Biochemist: The starting design is this nanobody: DVQLVESGGGLVQPGGSLRLSCVASGFTISDHWMGWVRQAPGKGLEWVSDILASGRTLYADSVKGRFAISRDNAKNTLYLQMNRLKPEDTAVYYCARHSYGNWVPDLVDIEIAGQGTQVTVSS

Its target is a DUF86 domain-containing protein from Actinomycetota: MTASRDDRLRRRLRDLQRFADDAAYTVELGAAAYLEDSSYGRVLRNNGRHIVVQVATVVEKLPPEFKAEYPDVDWVAIGRMRNLIAHHYDNVDDRLVFAALQRRIPALIERLFRDNGAS

Modelled complex:
């Protein structure tokens, strides 16, 4: 099992790519639908919040030595957003969640995969 | 030391085009997550477009298909080609360098921005 750490890291990076793909799909449905005061809008917003939580949860499990290679990533801020969504649901600004799906998640994933021969 | 200088704004009729330029000094734009944001009178900042270090581009829904972000790495210059301009595109446009992973702050969490260039779309 000597390759177990590398296997876990690879799986976590693949999970991040899958969540980025889910974010891109959600964004393609449009900001208007996402923010609409309707059951459809609520389903989309719940999905979007879950994606952010999923990304943050995987990021938390990344090895400290891997994170140390990326000092320009604000790892603490990623955890704060997850905690806001998980514990302070009424304070969540869904415009910020949509921006995270649209911009911040793709930028983060591209940064992490740039030095690892991503894609 | 680190500066971004926007130019190319002006007055244009609806349906017209403009190209904005942003010259960077003190850092290499191709190493960074760069973008354009805008601020209409009396409004907050609105994200327009990004170009990632890889060259991948991202667009706000309101401008997708009309605007194109690009860069010339030899000139260390970022561009925004704006076509089929509408009155609602009227704003001061800012070139920006963004930080990674700072999700809690809103769109105003720009690491570095220029002084802006005014775009006015009016008859």
């Amino acid at each position: 099992m000597t390759a177990s750490r590398d296997d876990r890291l690879r799986r976590r990076l693949r999970d991040l790519q899958r969540f980025a793909d889910d974010a891109a799909y959600t964004v393609e449905l449009g900001a208007a639908a996402y923010l609409e005061d309707s059951s459809y809008g609520r389903v989309l917003r719940n999905n979007g919040r879950h994606i952010v939580v999923q990304v943050a949860t995987v990021v938390e499990k990344l090895p400290p030595e891997f994170k140390a290679e990326y000092p320009d990533v604000d790892w603490v801020a990623i955890g704060r957003m997850r905690n806001l969504i998980a514990h302070h649901y009424d304070n969540v600004d869904d415009r910020l969640v949509f921006a995270a799906l649209q911009r911040r998640i793709p930028a983060l994933i591209e940064r992490l995969f740039r030095d690892n021969g991503a894609s | 030391d680190v500066q971004l200088v926007e130019s190319g704004g002006g007055l244009v009729q609806p349906g017209g085009s403009l190209r904005l330029s942003c010259v960077a000094s003190g850092f290499t734009i191709s190493d960074h997550w760069m973008g354009w944001v805008r601020q209409a009178p009396g409004k907050g900042l609105e994200w327009v477009s990004d170009i990632l270090a890889s060259g991948r581009t991202l667009y706000a829904d309101s401008v997708k298909g009309r605007f194109a972000i690009s860069r010339d790495n030899a000139k260390n210059t970022l561009y925004l080609q704006m076509n089929r301009l509408k009155p609602e595109d009227t704003a001061v446009y800012y070139c920006a360098r963004h930080s990674y992973g700072n999700w809690v702050p809103d769109l105003v969490d720009i690491e570095i921005a220029g002084q802006g260039t005014q775009v006015t779309v009016s008859s």

How does the nanobody sit?

Structural biologist: It lies against a mostly helical surface. Numbered sequentially, without an antibody scheme, its Trp33, Trp47, Asp50 and His98 surround target Arg103, while its Tyr100 and Trp103 reach toward target Val73 and Ile78, respectively. All structures and effects here come from comparing computed predictions, not from measurements.

Biochemist: The first round changes binder valine 104 to glycine. What happens?

Structural biologist: The valine rests against target Arg80 and Met81. The mutation is predicted to improve binding, giving us the current lead. Gly104 makes a backbone hydrogen bond to target Arg104, replacing one from binder Asn102, and binder Asp109 gains a salt bridge to target Arg103. Glycine's flexibility may let the loop settle differently.

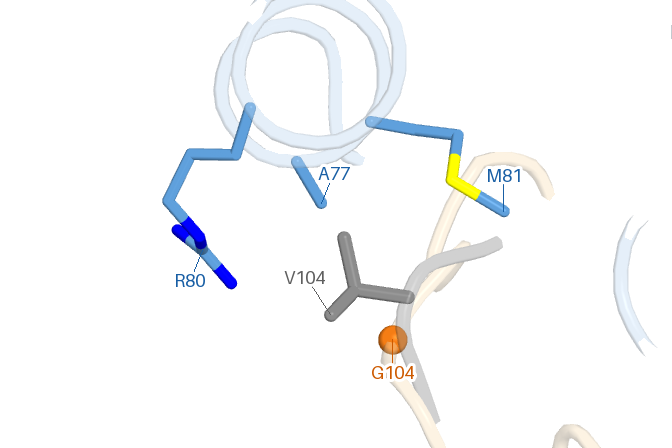
Valine 104 (gray) to glycine (orange), with target Ala77, Arg80 and Met81 in blue. Only one of the repeated predictions is pictured each time, with dashes for its possible hydrogen bonds; the text goes by what most predictions agree on, which may be fewer bonds.

Biochemist: Keeping Gly104, what about aspartate 31 to asparagine?

Structural biologist: The aspartate's backbone hydrogen-bonds to target Arg114. The swap is predicted to be tolerated without gain, so it isn't kept. Asparagine makes the same bond, which presumably needs no side-chain charge.

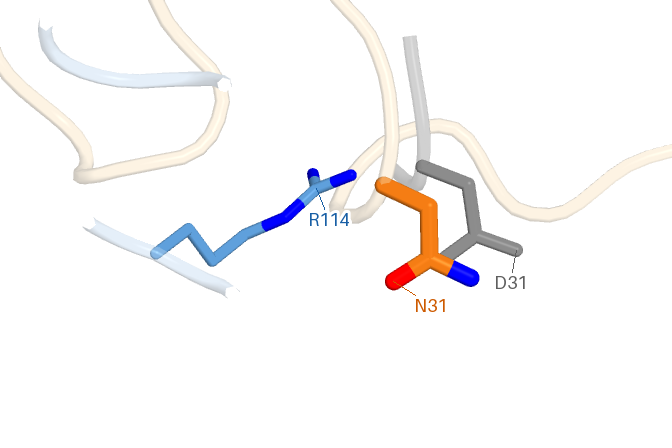
Aspartate 31 to asparagine, beside target Arg114.

Biochemist: And leucine 52 to valine?

Structural biologist: Leucine lies against target Ala107 and Glu110. Valine underperforms badly in silico, and the binder can't be placed reliably. Perhaps the shorter side chain fails to reach the helix.

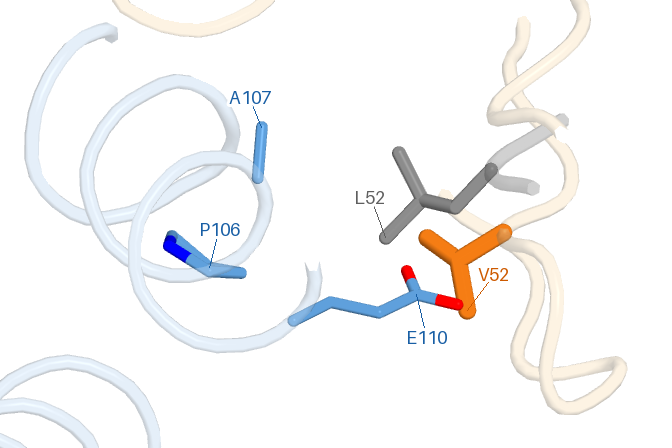
Leucine 52 to valine, with target Pro106, Ala107 and Glu110.

Biochemist: How does isoleucine 29 to valine fare?

Structural biologist: Isoleucine has no consistent contact with the target. Predicted binding is essentially unchanged, and the current lead stays. Valine makes no lasting contact either, which probably explains the indifference.

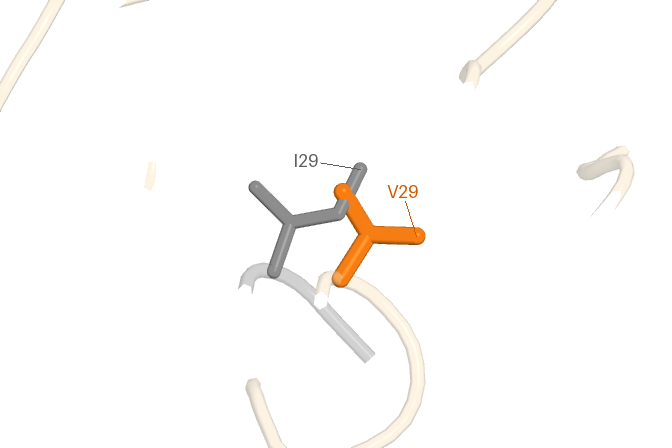
Isoleucine 29 to valine, with no target residue near enough to show.

Biochemist: What does glycine 101 to aspartate do?

Structural biologist: Glycine just grazes target Asp74, Ala77 and Ile78. The mutation is predicted to be severely damaging. No dependable arrangement emerges, but a side chain may crowd this spot, and a negative one could also repel Asp74.

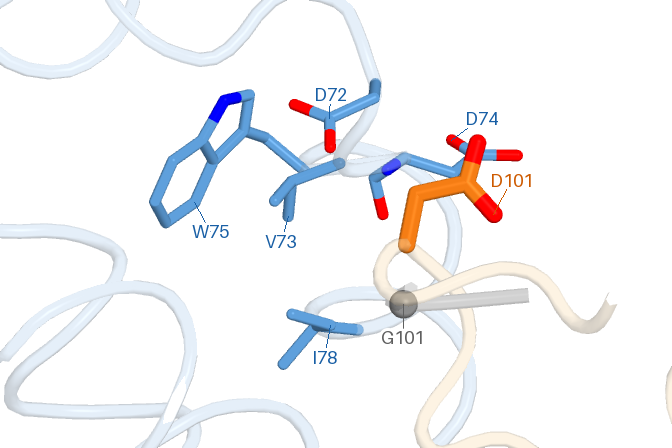
Glycine 101 to aspartate, overlaid on the earlier pose near target Asp72, Asp74 and Ile78.

Biochemist: What about leucine 52 to tyrosine?

Structural biologist: Again, leucine contacts target Ala107 and Glu110. Tyrosine performs comparably in silico, so leucine remains. The ring keeps both contacts and adds target Pro106, and the side chain hydrogen-bonds to target Arg103's backbone. Reaching the helix seems sufficient, with extra contacts bringing no evident benefit.

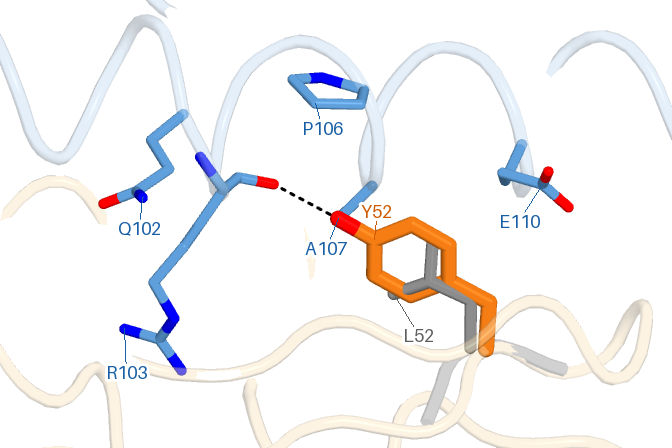
Leucine 52 to tyrosine, with target Arg103, Pro106, Ala107 and Glu110.

Biochemist: The next round takes tryptophan 103 to histidine.

Structural biologist: Tryptophan nestles among target Ile78, Met81, Arg104 and Ile105. Histidine is predicted to be tolerated, about level with the current lead, and isn't adopted. However, the binder sits differently, with His103 only brushing target Glu28, so the tie says little about histidine's fit at the original site.

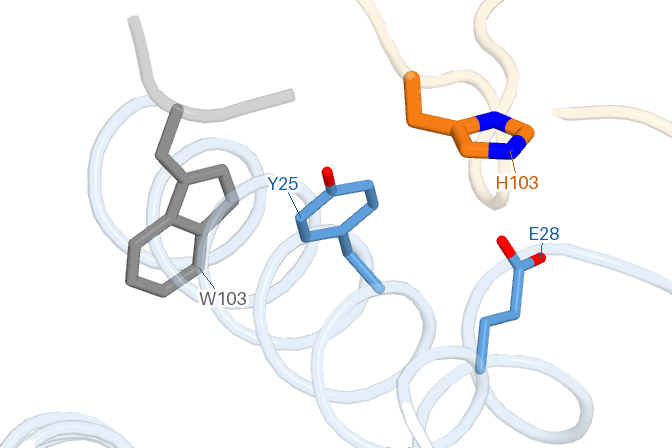
Tryptophan 103 to histidine near target Tyr25 and Glu28, with the old binder overlaid on the new pose.

Biochemist: And alanine 53 to proline?

Structural biologist: Alanine makes only glancing contact with target Arg114. Proline outperforms it by a wide margin in silico and joins Gly104 in the current lead. It presses against that arginine, while binder Trp103 gains contact with target Val52 and a backbone hydrogen bond to target Arg104, though a few contacts elsewhere disappear. The ring plausibly adds packing surface and stiffens its loop.

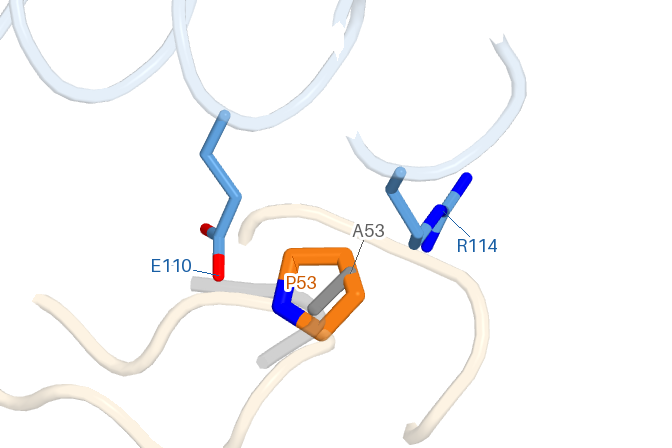
Alanine 53 to proline, beside target Glu110 and Arg114.

Biochemist: On that background, what comes of tryptophan 103 to leucine?

Structural biologist: Tryptophan now touches target Val52, Ile78, Met81, Arg104, Ile105 and Leu108. Leucine is predicted to impair binding sharply. It finds no stable contact, the binder shifts, and binder Ser54 loses its backbone hydrogen bond to target Glu110. Hydrophobicity alone apparently can't hold this patch.

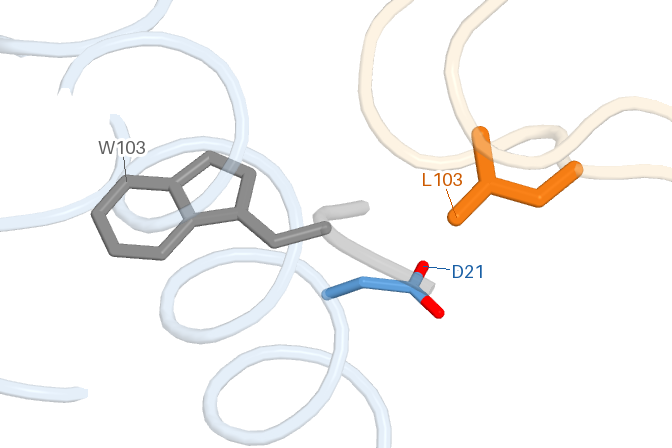
Tryptophan 103 to leucine near target Asp21, with the old binder overlaid on the new pose.

Biochemist: How about leucine 107 to tryptophan?

Structural biologist: Leucine skims target Arg103 and Arg104. The variant underperforms in silico. Tryptophan leans on target Ala99, while binder Trp103 loses its backbone hydrogen bond, suggesting that the bulk disturbs the loop.

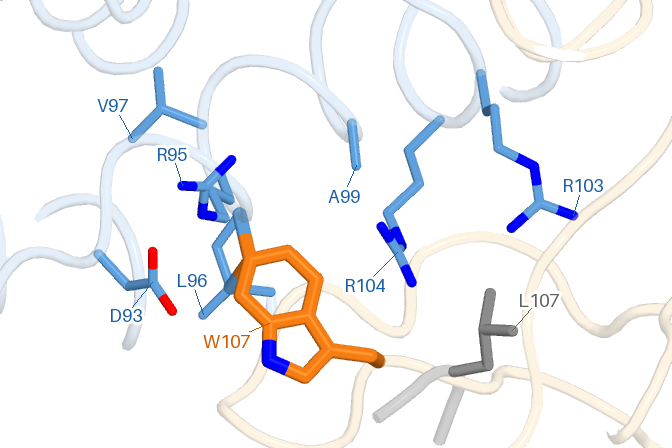
Leucine 107 to tryptophan, with target Leu96, Ala99, Arg103 and Arg104.

Biochemist: And glycine 101 to asparagine?

Structural biologist: Glycine still lightly touches target Asp74, Ala77 and Ile78. This mutation is predicted to impair binding greatly. Asparagine only grazes target Asp72 and Asp74, and neighbouring contacts rearrange, costing binder Trp103 its backbone hydrogen bond. Since asparagine is neutral, limited space or backbone geometry seems a better explanation for both replacements than charge.

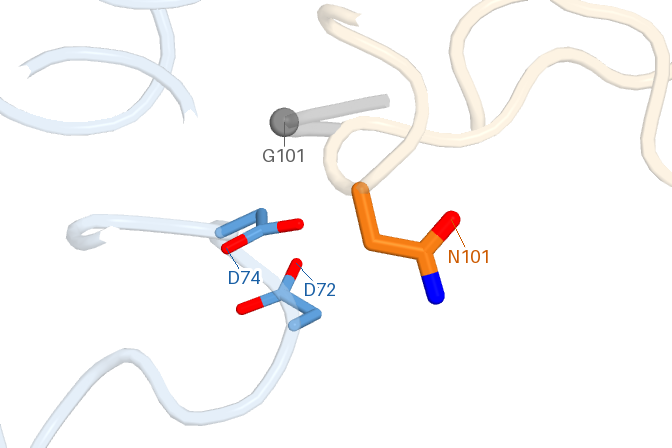
Glycine 101 to asparagine near target Asp72 and Asp74, with the old binder overlaid on the new pose.

Biochemist: What happens with tryptophan 103 to methionine?

Structural biologist: Tryptophan spans the hydrophobic patch around target Ile78 and Ile105. In silico, methionine underperforms heavily. It touches target Met81, Ala100 and Arg104 but misses Val52, Ile78, Ile105 and Leu108. A slim, flexible chain probably can't substitute for a broad ring.

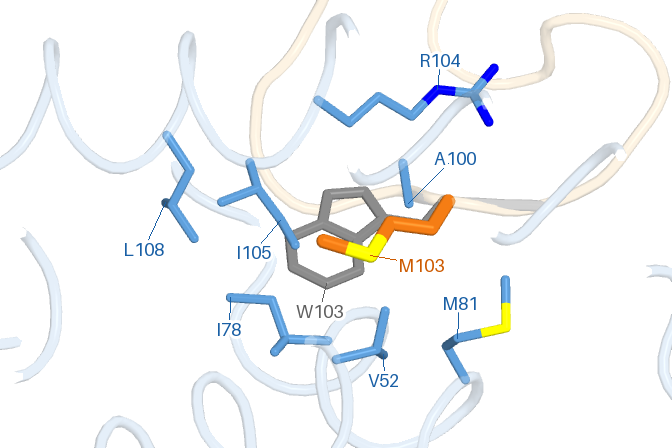
Tryptophan 103 to methionine, with target Ile78, Met81, Ala100 and Arg104.

Biochemist: And tryptophan 103 to phenylalanine?

Structural biologist: Tryptophan covers that same patch, its backbone bonded to target Arg104. Phenylalanine is predicted to be damaging, though less so than leucine or methionine. It contacts target Val52, Met81, Ala100, Arg104 and Ile105, but loses Ile78, Leu108 and the backbone bond. The smaller ring appears to fill the site only partly.

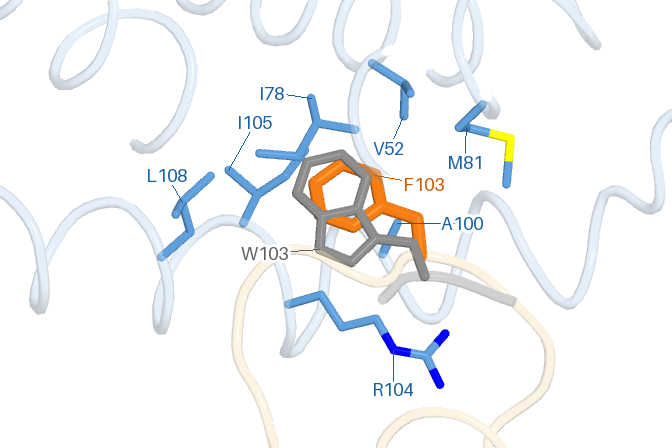
Tryptophan 103 to phenylalanine, with target Val52, Ile78, Met81, Ile105 and Leu108.

Biochemist: What does tyrosine 100 to glutamate do?

Structural biologist: Tyrosine lies against target Val73, Ala107 and Arg111, and shares a backbone-to-backbone hydrogen bond with target Asp74. Glutamate is predicted to be highly damaging. The binder's placement becomes uncertain, so I can only suggest lost ring packing and repulsion from nearby target aspartates.

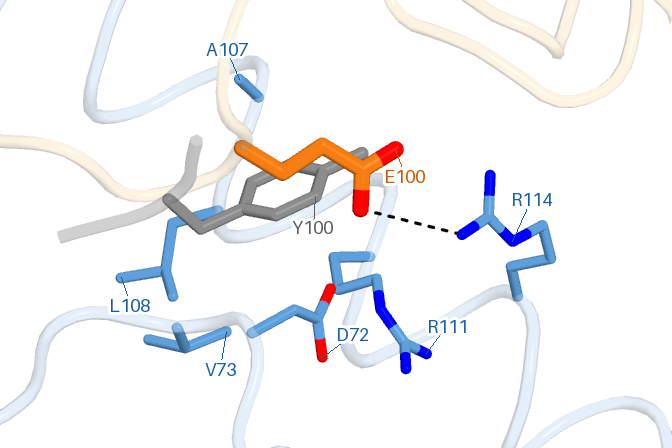
Tyrosine 100 to glutamate, with target Asp72, Val73, Ala107 and Arg111.

Biochemist: And proline 53 to lysine?

Structural biologist: Proline rests on target Arg114. Lysine strongly underperforms the current lead in silico. It still touches that arginine, but brings positive charge close to both it and target Arg111. Repulsion and lost rigidity may each contribute.

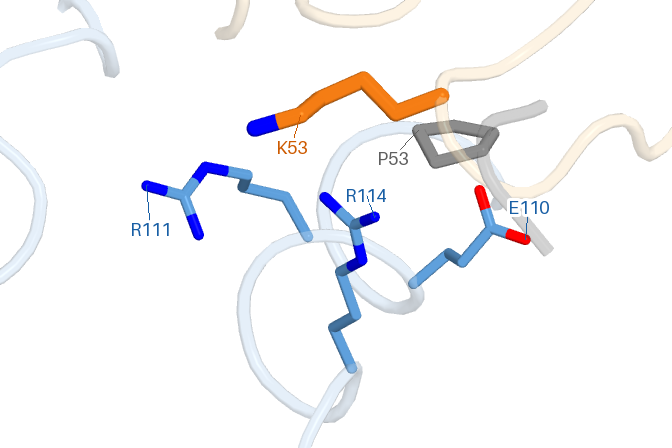
Proline 53 to lysine, with target Glu110, Arg111 and Arg114.

Biochemist: Which design ranks highest overall?

Structural biologist: The one combining valine 104 to glycine with alanine 53 to proline. It far outperforms the start in silico, and its interface is confidently predicted: DVQLVESGGGLVQPGGSLRLSCVASGFTISDHWMGWVRQAPGKGLEWVSDILPSGRTLYADSVKGRFAISRDNAKNTLYLQMNRLKPEDTAVYYCARHSYGNWGPDLVDIEIAGQGTQVTVSS

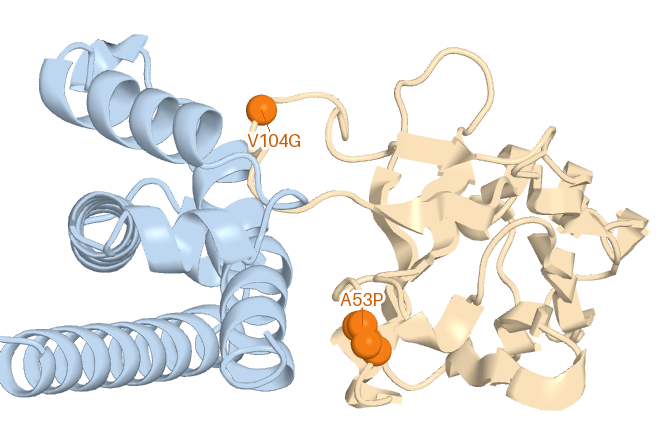
The whole complex, with the target pale blue, the binder pale orange, and the mutations to Pro53 and Gly104 marked by orange spheres.

Biochemist: So what does this target want from a binder?

Structural biologist: The predictions favor large aromatics on the binder's long loop: Trp103 in the hydrophobic patch around target Ile78, and Tyr100 against target Val73 and Arg111. They prefer glycine at binder positions 101 and 104, proline at 53, and a side chain with the reach of leucine or tyrosine at 52.

In the modelled complex, binder Asp50 and Asp109 pair with target Arg103, Asp109 also pairs with target Arg104, and binder Trp33 and Trp47 pack alongside, although no round tests those positions.

On the binder, the predictions argue against positive charge at 53, acidic residues at 100 or 101, even neutral asparagine at 101, shortening residue 52 and adding bulk at 107. Smaller replacements for Trp103 either weaken predicted binding or, with histidine, move the binder into a different pose.